# Reading a nanobody interface on a RelE/ParE toxin

A phenylalanine sits on a short strand of the target, offering a binder both an aromatic ring and a stretch of backbone to pair with. Beside it, helices present a mix of greasy and charged side chains. The target is a RelE/ParE family toxin from a type II toxin-antitoxin system of Stomatobaculum longum, and the binder is a 116-residue nanobody.

Target: MNQLHFSPSAQQDLLKIKQYIEEELRNPTAAESTVQRILQSLHILKQYAQAGTPLATLTAVKTDYRFITGGNYMSFYRIRQTDIYIDRILYSHRDYLRTLLQPAPSADNSDDEAETFH

Starting nanobody: QVQLVESGGGLVQPRGSLRLSCAASGFTVSFFDMSWYRQAPGKEREMVSTIEPVGGTTNYSDSVKGRFTISRDNAKNTVYLHMNSLKPEDTAVYYCNAQTIEGEPWGQGTQVTVSS

Predicted complex (target, then binder):
């Protein structure tokens, strides 16, 4: 079985997704189901690391990222042998390539919020 | 900062019961796999139990299956290990761990001693 590793950014992405749906959309039930759908998509990777789509199919930039979709959210990950590094969890209709492929300052979370909730 | 704090250990008679607690801060326990491990003197650390975020699936080592139960309380951001029918072989320091969080944080452990 493969081991998942959530980055600090991915941990924060999940929390922000849940908080937005609970607080801004006032829908705690949808917040829980959305998080569960994202986690269900990632659970597949424990057994099938290559279940996600190579990001290289969507961009000319050379990258070893893959993504897997849960609802309206894409989880971006890299495979290192049996270790799976989940780096970001982003809304599918945003400029996720810019967010994912740029060096991000650890203190600046405003870009993530804008991209998550157009 | 991610932090895990175990508590609830102690000295107990054989066939007794204990409940261990793992209070987490800096992350949400319901999002990630949570595990209990134990280490007896002179032995390697071994997995005891896990609880998964998806479906709440639980797993147990053969040595504790049917005697121990892992659970979580999301409102308290806390994971529990309910230990029943304790045996001297269960004597160890018990550790909580969040395996899927980068850096794999560990708590400091809580001592469980089962005596005759």
């Amino acid at each position: 079985m493969n081991q998942l590793h959530f980055s600090p950014s991915a941990q924060q992405d999940l929390l922000k997704i849940k908080q937005y749906i609970e607080e801004e959309l006032r829908n705690p039930t949808a917040a829980e189901s959305t998080v569960q759908r994202i986690l269900q998509s990632l659970h597949i990777l424990k057994q099938y690391a290559q279940a996600g789509t190579p990001l290289a199919t969507l961009t000319a930039v050379k990258t070893d990222y893959r993504f897997i979709t849960g609802g309206n959210y894409m989880s971006f990950y890299r495979i290192r042998q049996t270790d799976i590094y989940i780096d970001r969890i982003l809304y599918s209709h945003r400029d996720y390539l810019r967010t994912l492929l740029q060096p991000a300052p650890s203190a600046d979370n405003s870009d993530d919020e804008a991209e998550t909730f157009h | 900062q991610v932090q895990l704090v175990e508590s609830g250990g102690g000295l107990v008679q054989p066939r007794g019961s204990l409940r261990l607690s793992c209070a987490a801060s800096g992350f949400t326990v319901s999002f990630f796999d949570m595990s209990w491990y134990r280490q007896a003197p002179g032995k390697e650390r071994e997995m005891v139990s896990t609880i998964e975020p998806v479906g709440g699936t639980t797993n147990y080592s053969d040595s504790v299956k049917g005697r121990f139960t892992i659970s979580r309380d999301n409102a308290k951001n806390t994971v529990y290990l309910h230990m029943n029918s304790l045996k001297p072989e269960d004597t160890a320091v018990y550790y909580c761990n969040a395996q899927t969080i980068e850096g794999e944080p560990w708590g400091q452990g809580t001592q469980v001693t089962v005596s005759s």

Every structure and every effect on binding here is computed, not measured. Residues are numbered sequentially along each chain, without an antibody numbering scheme. Each design is made from, and compared with, the best one so far, called the baseline. Changes are always to the nanobody.

## CDR1 and CDR2

F27, in CDR1, has no steady contact with the target. Is F27N a neutral change for binding?

Prediction: No, it is strongly detrimental, and no reliable pose emerges. Contacts don't explain this, though the ring may support the loop's shape.

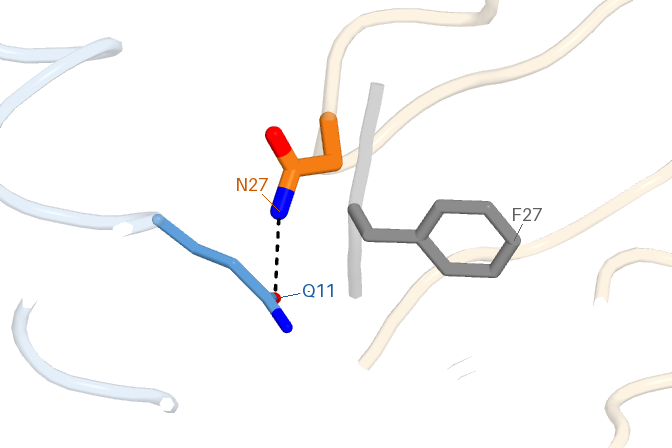
F27N near target Q11, with the old side chain in gray, the new one in orange and the target in blue. Each close-up shows one of several predicted models, with close polar atoms joined by dashes; the text goes by what most predictions agree on, which may be fewer bonds.

G55, in CDR2, only grazes target Q36. True or false: G55E would boost affinity.

Prediction: False; affinity falls sharply and the pose becomes uncertain. This turn may need glycine's flexibility or lack room for a side chain.

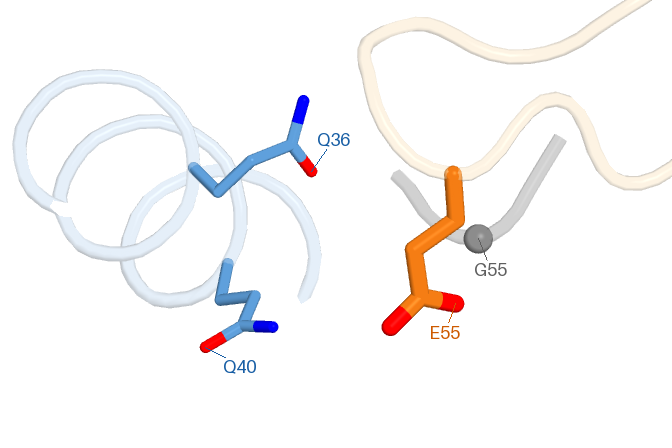
G55E beside target Q36 and Q40.

## The helices and the strand edge

F31 in CDR1 rests against target L14, K18 and V35. T100 in CDR3 touches target L4 and F6 and hydrogen-bonds to F6, backbone to backbone. Is binding preserved, improved or reduced by F31Y with T100V?

Prediction: Greatly reduced, with no dependable pose. One change adds a hydroxyl at a greasy patch and the other removes one at the strand, and either could be responsible.

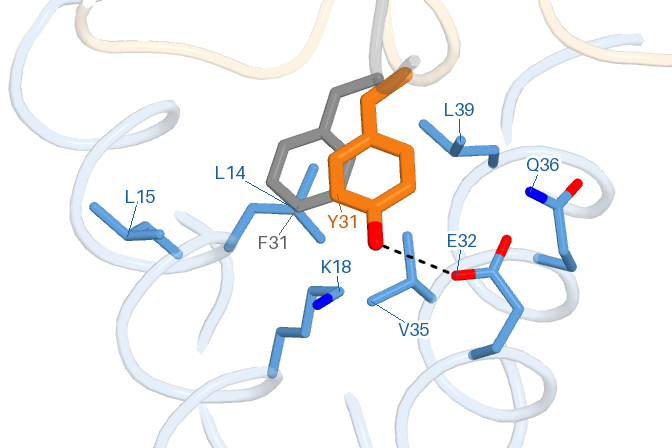
F31Y among target L14, L15, K18, V35 and L39.

D33 in CDR1 forms a salt bridge with target K46. E102 in CDR3 pairs its backbone with target F6 and touches S7. Should D33E with E102L keep, gain or lose binding?

Prediction: It is likely to lose a great deal. No convincing complex forms, and this design alone cannot separate the longer acid from the lost one.

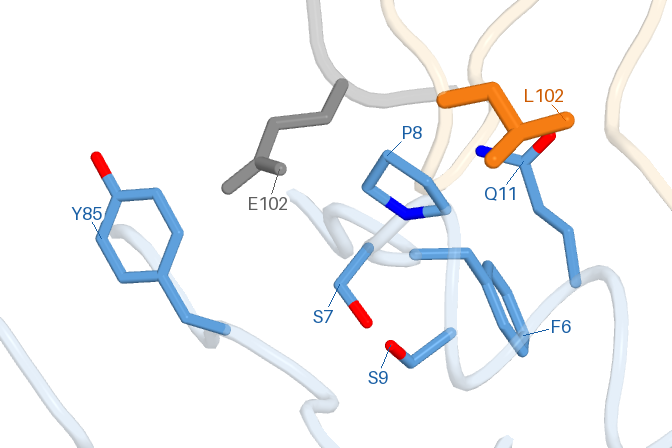
E102L near target F6, S7, P8 and Y85.

Back to F31 and its patch of target L14, K18 and V35. Does F31W make a weaker binder?

Prediction: Not weaker, just about equivalent. Tryptophan keeps those contacts and also reaches target L15 and L39. The patch seems to accept a larger ring without rewarding it, so the baseline keeps F31.

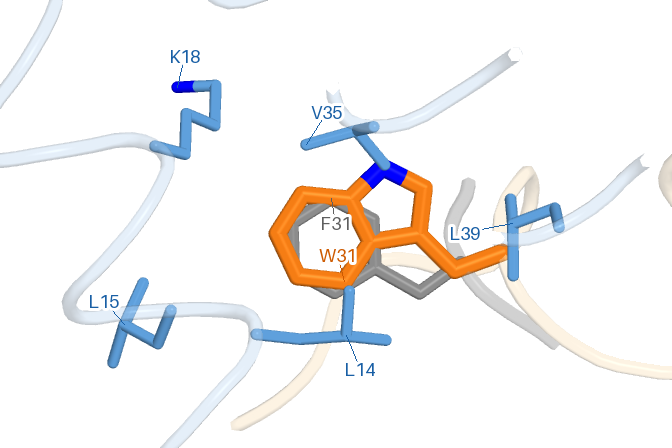
F31W against target L14, L15, K18, V35 and L39.

D33 shares target K46 with the nanobody's E52. What does D33E alone do to binding?

Prediction: It impairs binding badly, leaving no trustworthy pose. The charge is unchanged, so the acid's length probably matters. This change could account for the earlier paired loss, which leaves E102L unjudged.

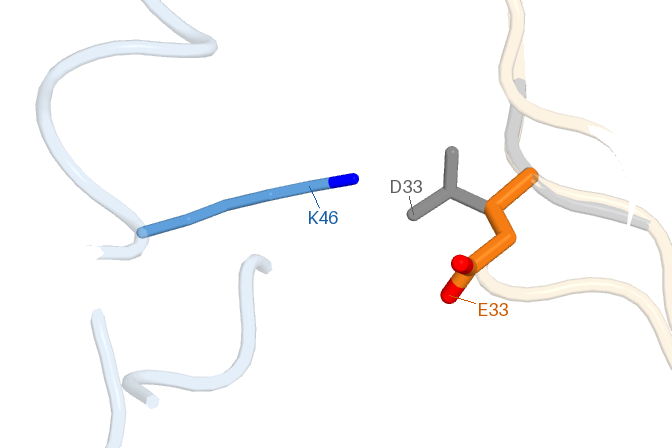
D33E beside target K46.

## Around target F6 and Q40

F32 in CDR1 nestles against target F6, Q11 and L14, while G55 skims Q36. Is F32V with G55F neutral?

Prediction: No, it is very detrimental, and the nanobody finds no settled position. Valine may leave a gap, and phenylalanine may crowd the glycine turn, but neither is tested alone.

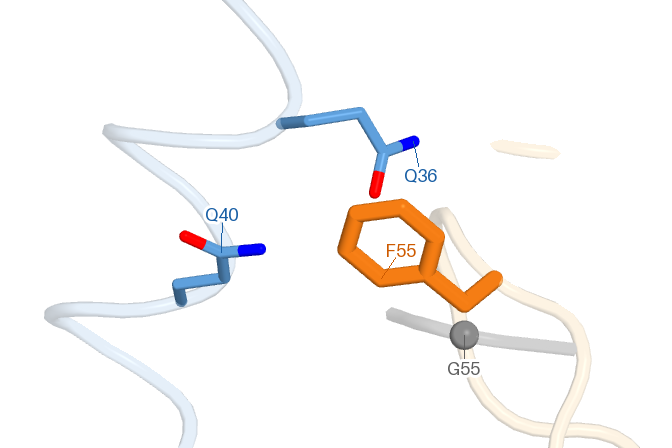
G55F near target Q36 and Q40.

F32 and E102 both meet target F6, through side chain and backbone respectively. True or false: F32S with E102W would raise affinity.

Prediction: False; it drops steeply, without a credible pose. Serine gives up the aromatic packing and tryptophan adds bulk at the strand, so there are two plausible causes.

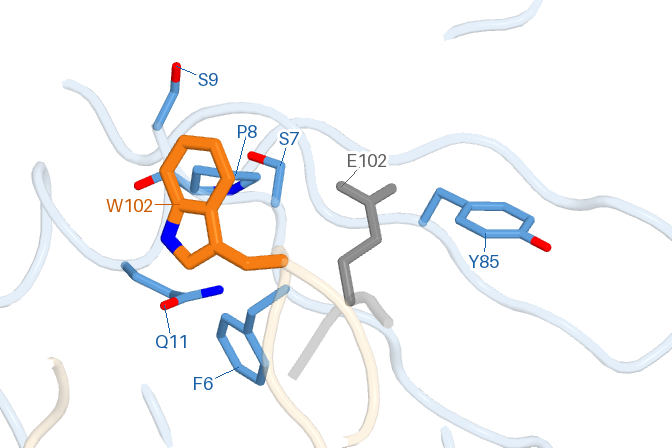
E102W near target F6, S7, P8 and Y85.

V54 in CDR2 leans on target L39 and Q40, and E102 lies along F6 and S7. Is binding preserved, improved or reduced by V54H with E102W?

Prediction: Much reduced, and the pose is unresolved. E102W is common to this design and the previous one, which makes it a suspect, but polar histidine may also sit poorly on target L39.

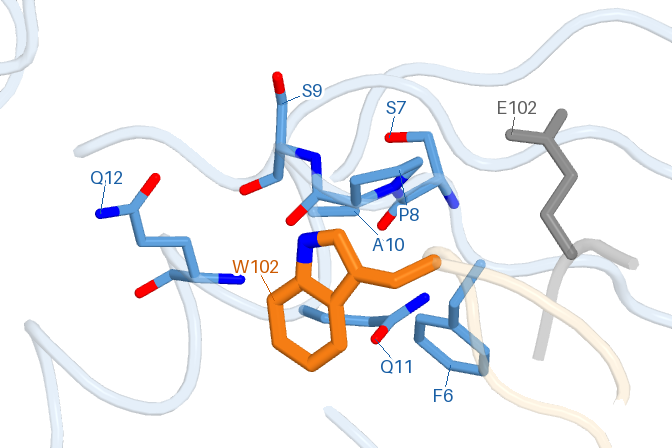
E102W beside target F6, S7, P8 and Q11.

## CDR3 and its neighbors

E104, in CDR3, just brushes target H5. Is E104N expected to keep, gain or lose binding?

Prediction: Likely to gain, and it becomes the baseline. N104 makes no steady target contact, and the nanobody's Q99 loses its hydrogen bond to the backbone of target Q3. Contacts don't explain the gain, though shedding a negative charge may help.

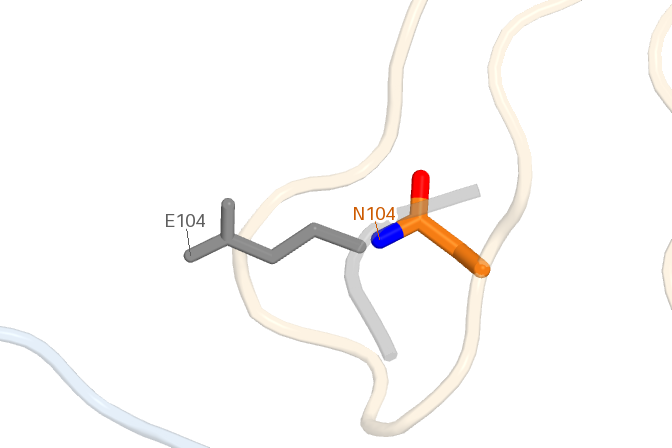
E104N, with no target residue close enough to be drawn.

D33 pairs with target K46, and I101 in CDR3 touches target Q11. Does D33W with I101F weaken the binder?

Prediction: Yes, by a wide margin, with no reliable pose. Tryptophan cannot form the salt bridge, a likely cause given the sensitivity of position 33. The effect of I101F stays unknown.

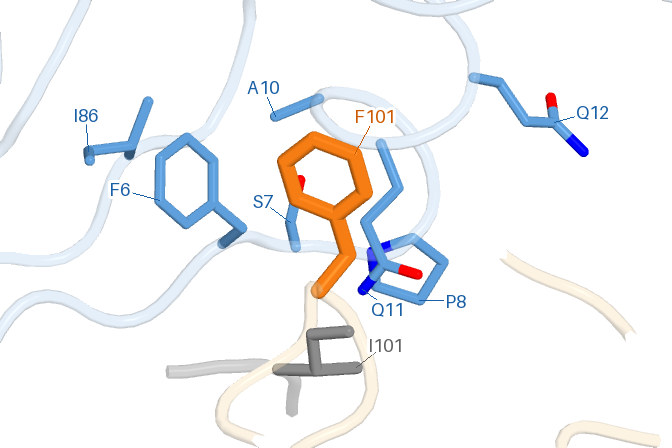
I101F near target F6, S7, P8 and Q11.

S30 in CDR1 lightly touches target L39, and F32 now contacts target F6 and Q11. What does S30L with F32Y do to binding?

Prediction: It impairs binding severely and leaves the pose in doubt. Both changes add bulk to CDR1, perhaps more than the loop can fit.

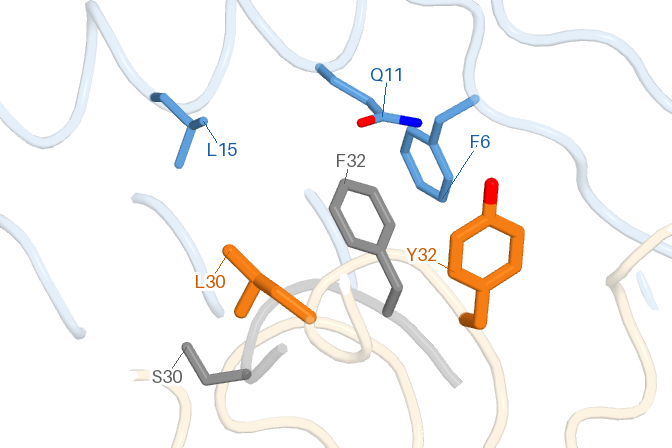
F32Y and S30L, with target F6, Q11 and L15.

I101 lies against target Q11, while N104 has no lasting partner. Is I101L with N104S neutral?

Prediction: No, it is beneficial, and both changes enter the baseline. L101 reaches target F6 as well as Q11, and S104 stays clear of the target. T100 loses its packing against target F6, and E102 no longer sits close to the like-charged target D87. Better packing or less repulsion may contribute, but neither change can claim the credit alone.

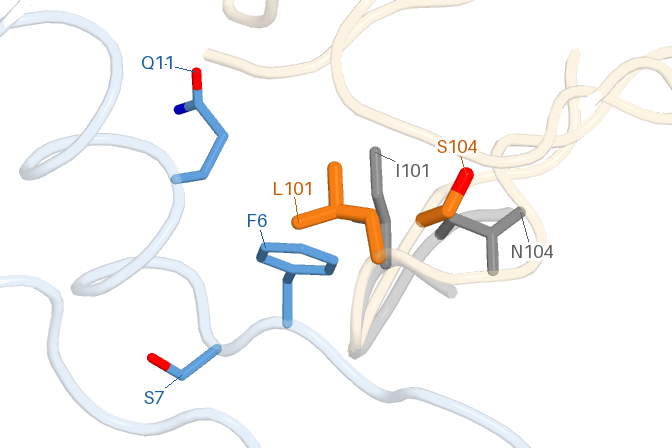
I101L and N104S, with target F6, S7 and Q11.

## The helical patch and the F6 strand

In this baseline, F31 covers target L14, L15, K18 and V35. True or false: F31L would boost affinity.

Prediction: False; affinity goes far down. Leucine only grazes target L15, V35 and L39. The nanobody's P53 picks up target L39 and T100 regains F6, while E102 loses its packing on F6. Since tryptophan is tolerated, the patch appears to need a broad ring as well as greasiness.

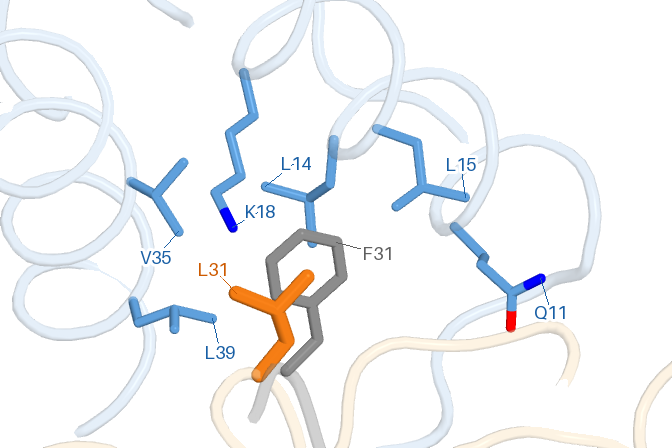
F31L among target L14, L15, K18, V35 and L39.

L101 touches target F6 and Q11. E102 runs along target H5, F6 and S7, with its backbone bond to F6. Is binding preserved, improved or reduced by L101I with E102G?

Prediction: Reduced. I101 keeps only target Q11, and G102 hardly meets F6 and loses the backbone bond, although T100 regains packing there. A looser grip on the strand is the likely reason, and both changes may contribute.

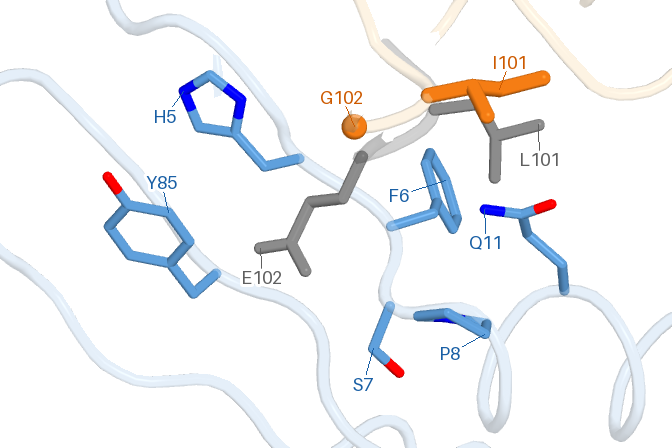
E102G and L101I near target H5, F6, S7 and Q11.

F31 spans the helical patch, and Q99 in CDR3 is in faint contact with target Q3. Should F31N with Q99L keep, gain or lose binding?

Prediction: Likely to lose heavily, with no believable pose. Small, polar asparagine is a poor match for the patch, consistent with F31L, but Q99L may add to the loss.

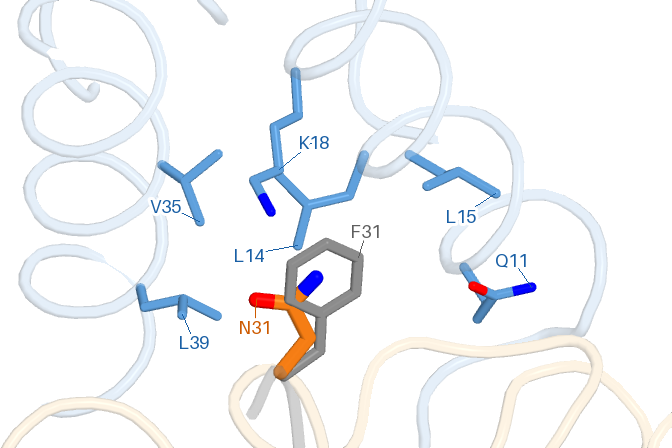
F31N facing target L14, L15, K18 and V35.

V54 now contacts target L39, Q40 and H43, and L101 meets target F6 and Q11. Does V54I with L101Y make a weaker binder?

Prediction: Not weaker; stronger, in fact, and both changes are kept. Y101 extends across target F6, S7, P8 and Q11. I54 retains target L39 and Q40 but not H43, and Q99 recovers its bond to the backbone of target Q3. The ring's wider coverage is an appealing explanation, though the changes are not separated.

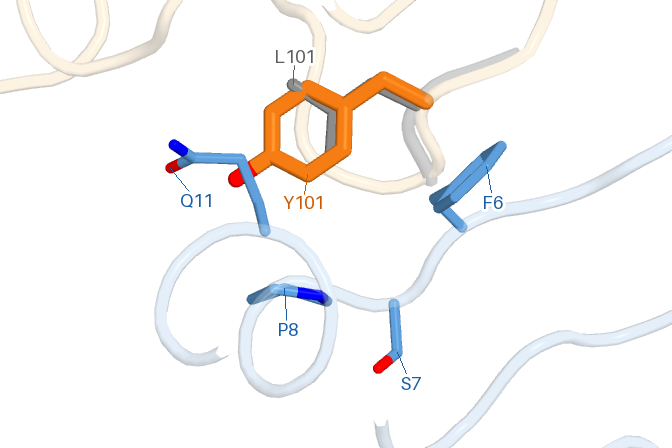
L101Y against target F6, S7, P8 and Q11.

## The whole interface

That last design is the best overall, with a confidently modelled interface and far better predicted binding than the start. It carries V54I, I101Y and E104S.

Final nanobody: QVQLVESGGGLVQPRGSLRLSCAASGFTVSFFDMSWYRQAPGKEREMVSTIEPIGGTTNYSDSVKGRFTISRDNAKNTVYLHMNSLKPEDTAVYYCNAQTYEGSPWGQGTQVTVSS

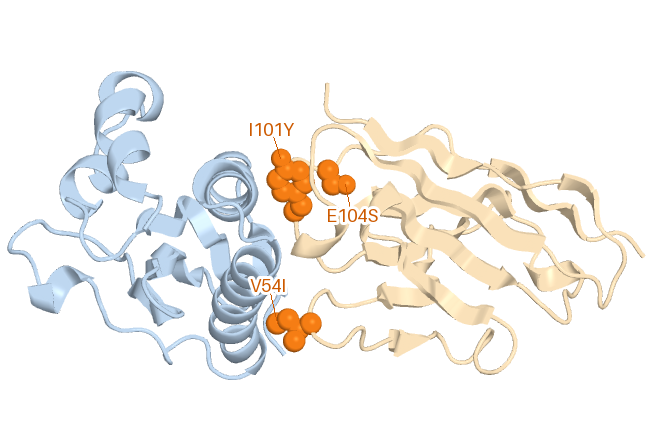
The final complex, with the target pale blue, the nanobody pale orange and the changed side chains as orange spheres.

The predictions favor a large aromatic at nanobody position 31, phenylalanine or tryptophan, over target L14, L15, K18 and V35. They favor keeping F32 against target F6 and Q11, although it is only ever changed alongside another residue. Target K46 is met by D33 and E52, and position 33 seems to need the short acid.

Along the strand, the favored design pairs the backbones of T100 and E102 with target F6 and lays Y101 over the neighboring residues. It has an aliphatic side chain at 54 against target L39, and a small, neutral, polar one at 104.

The predictions argue against shrinking F31, lengthening D33, putting a large side chain at G55, or making F27 small and polar, even though that ring touches target Q11 in the final model and nothing steadily at the start.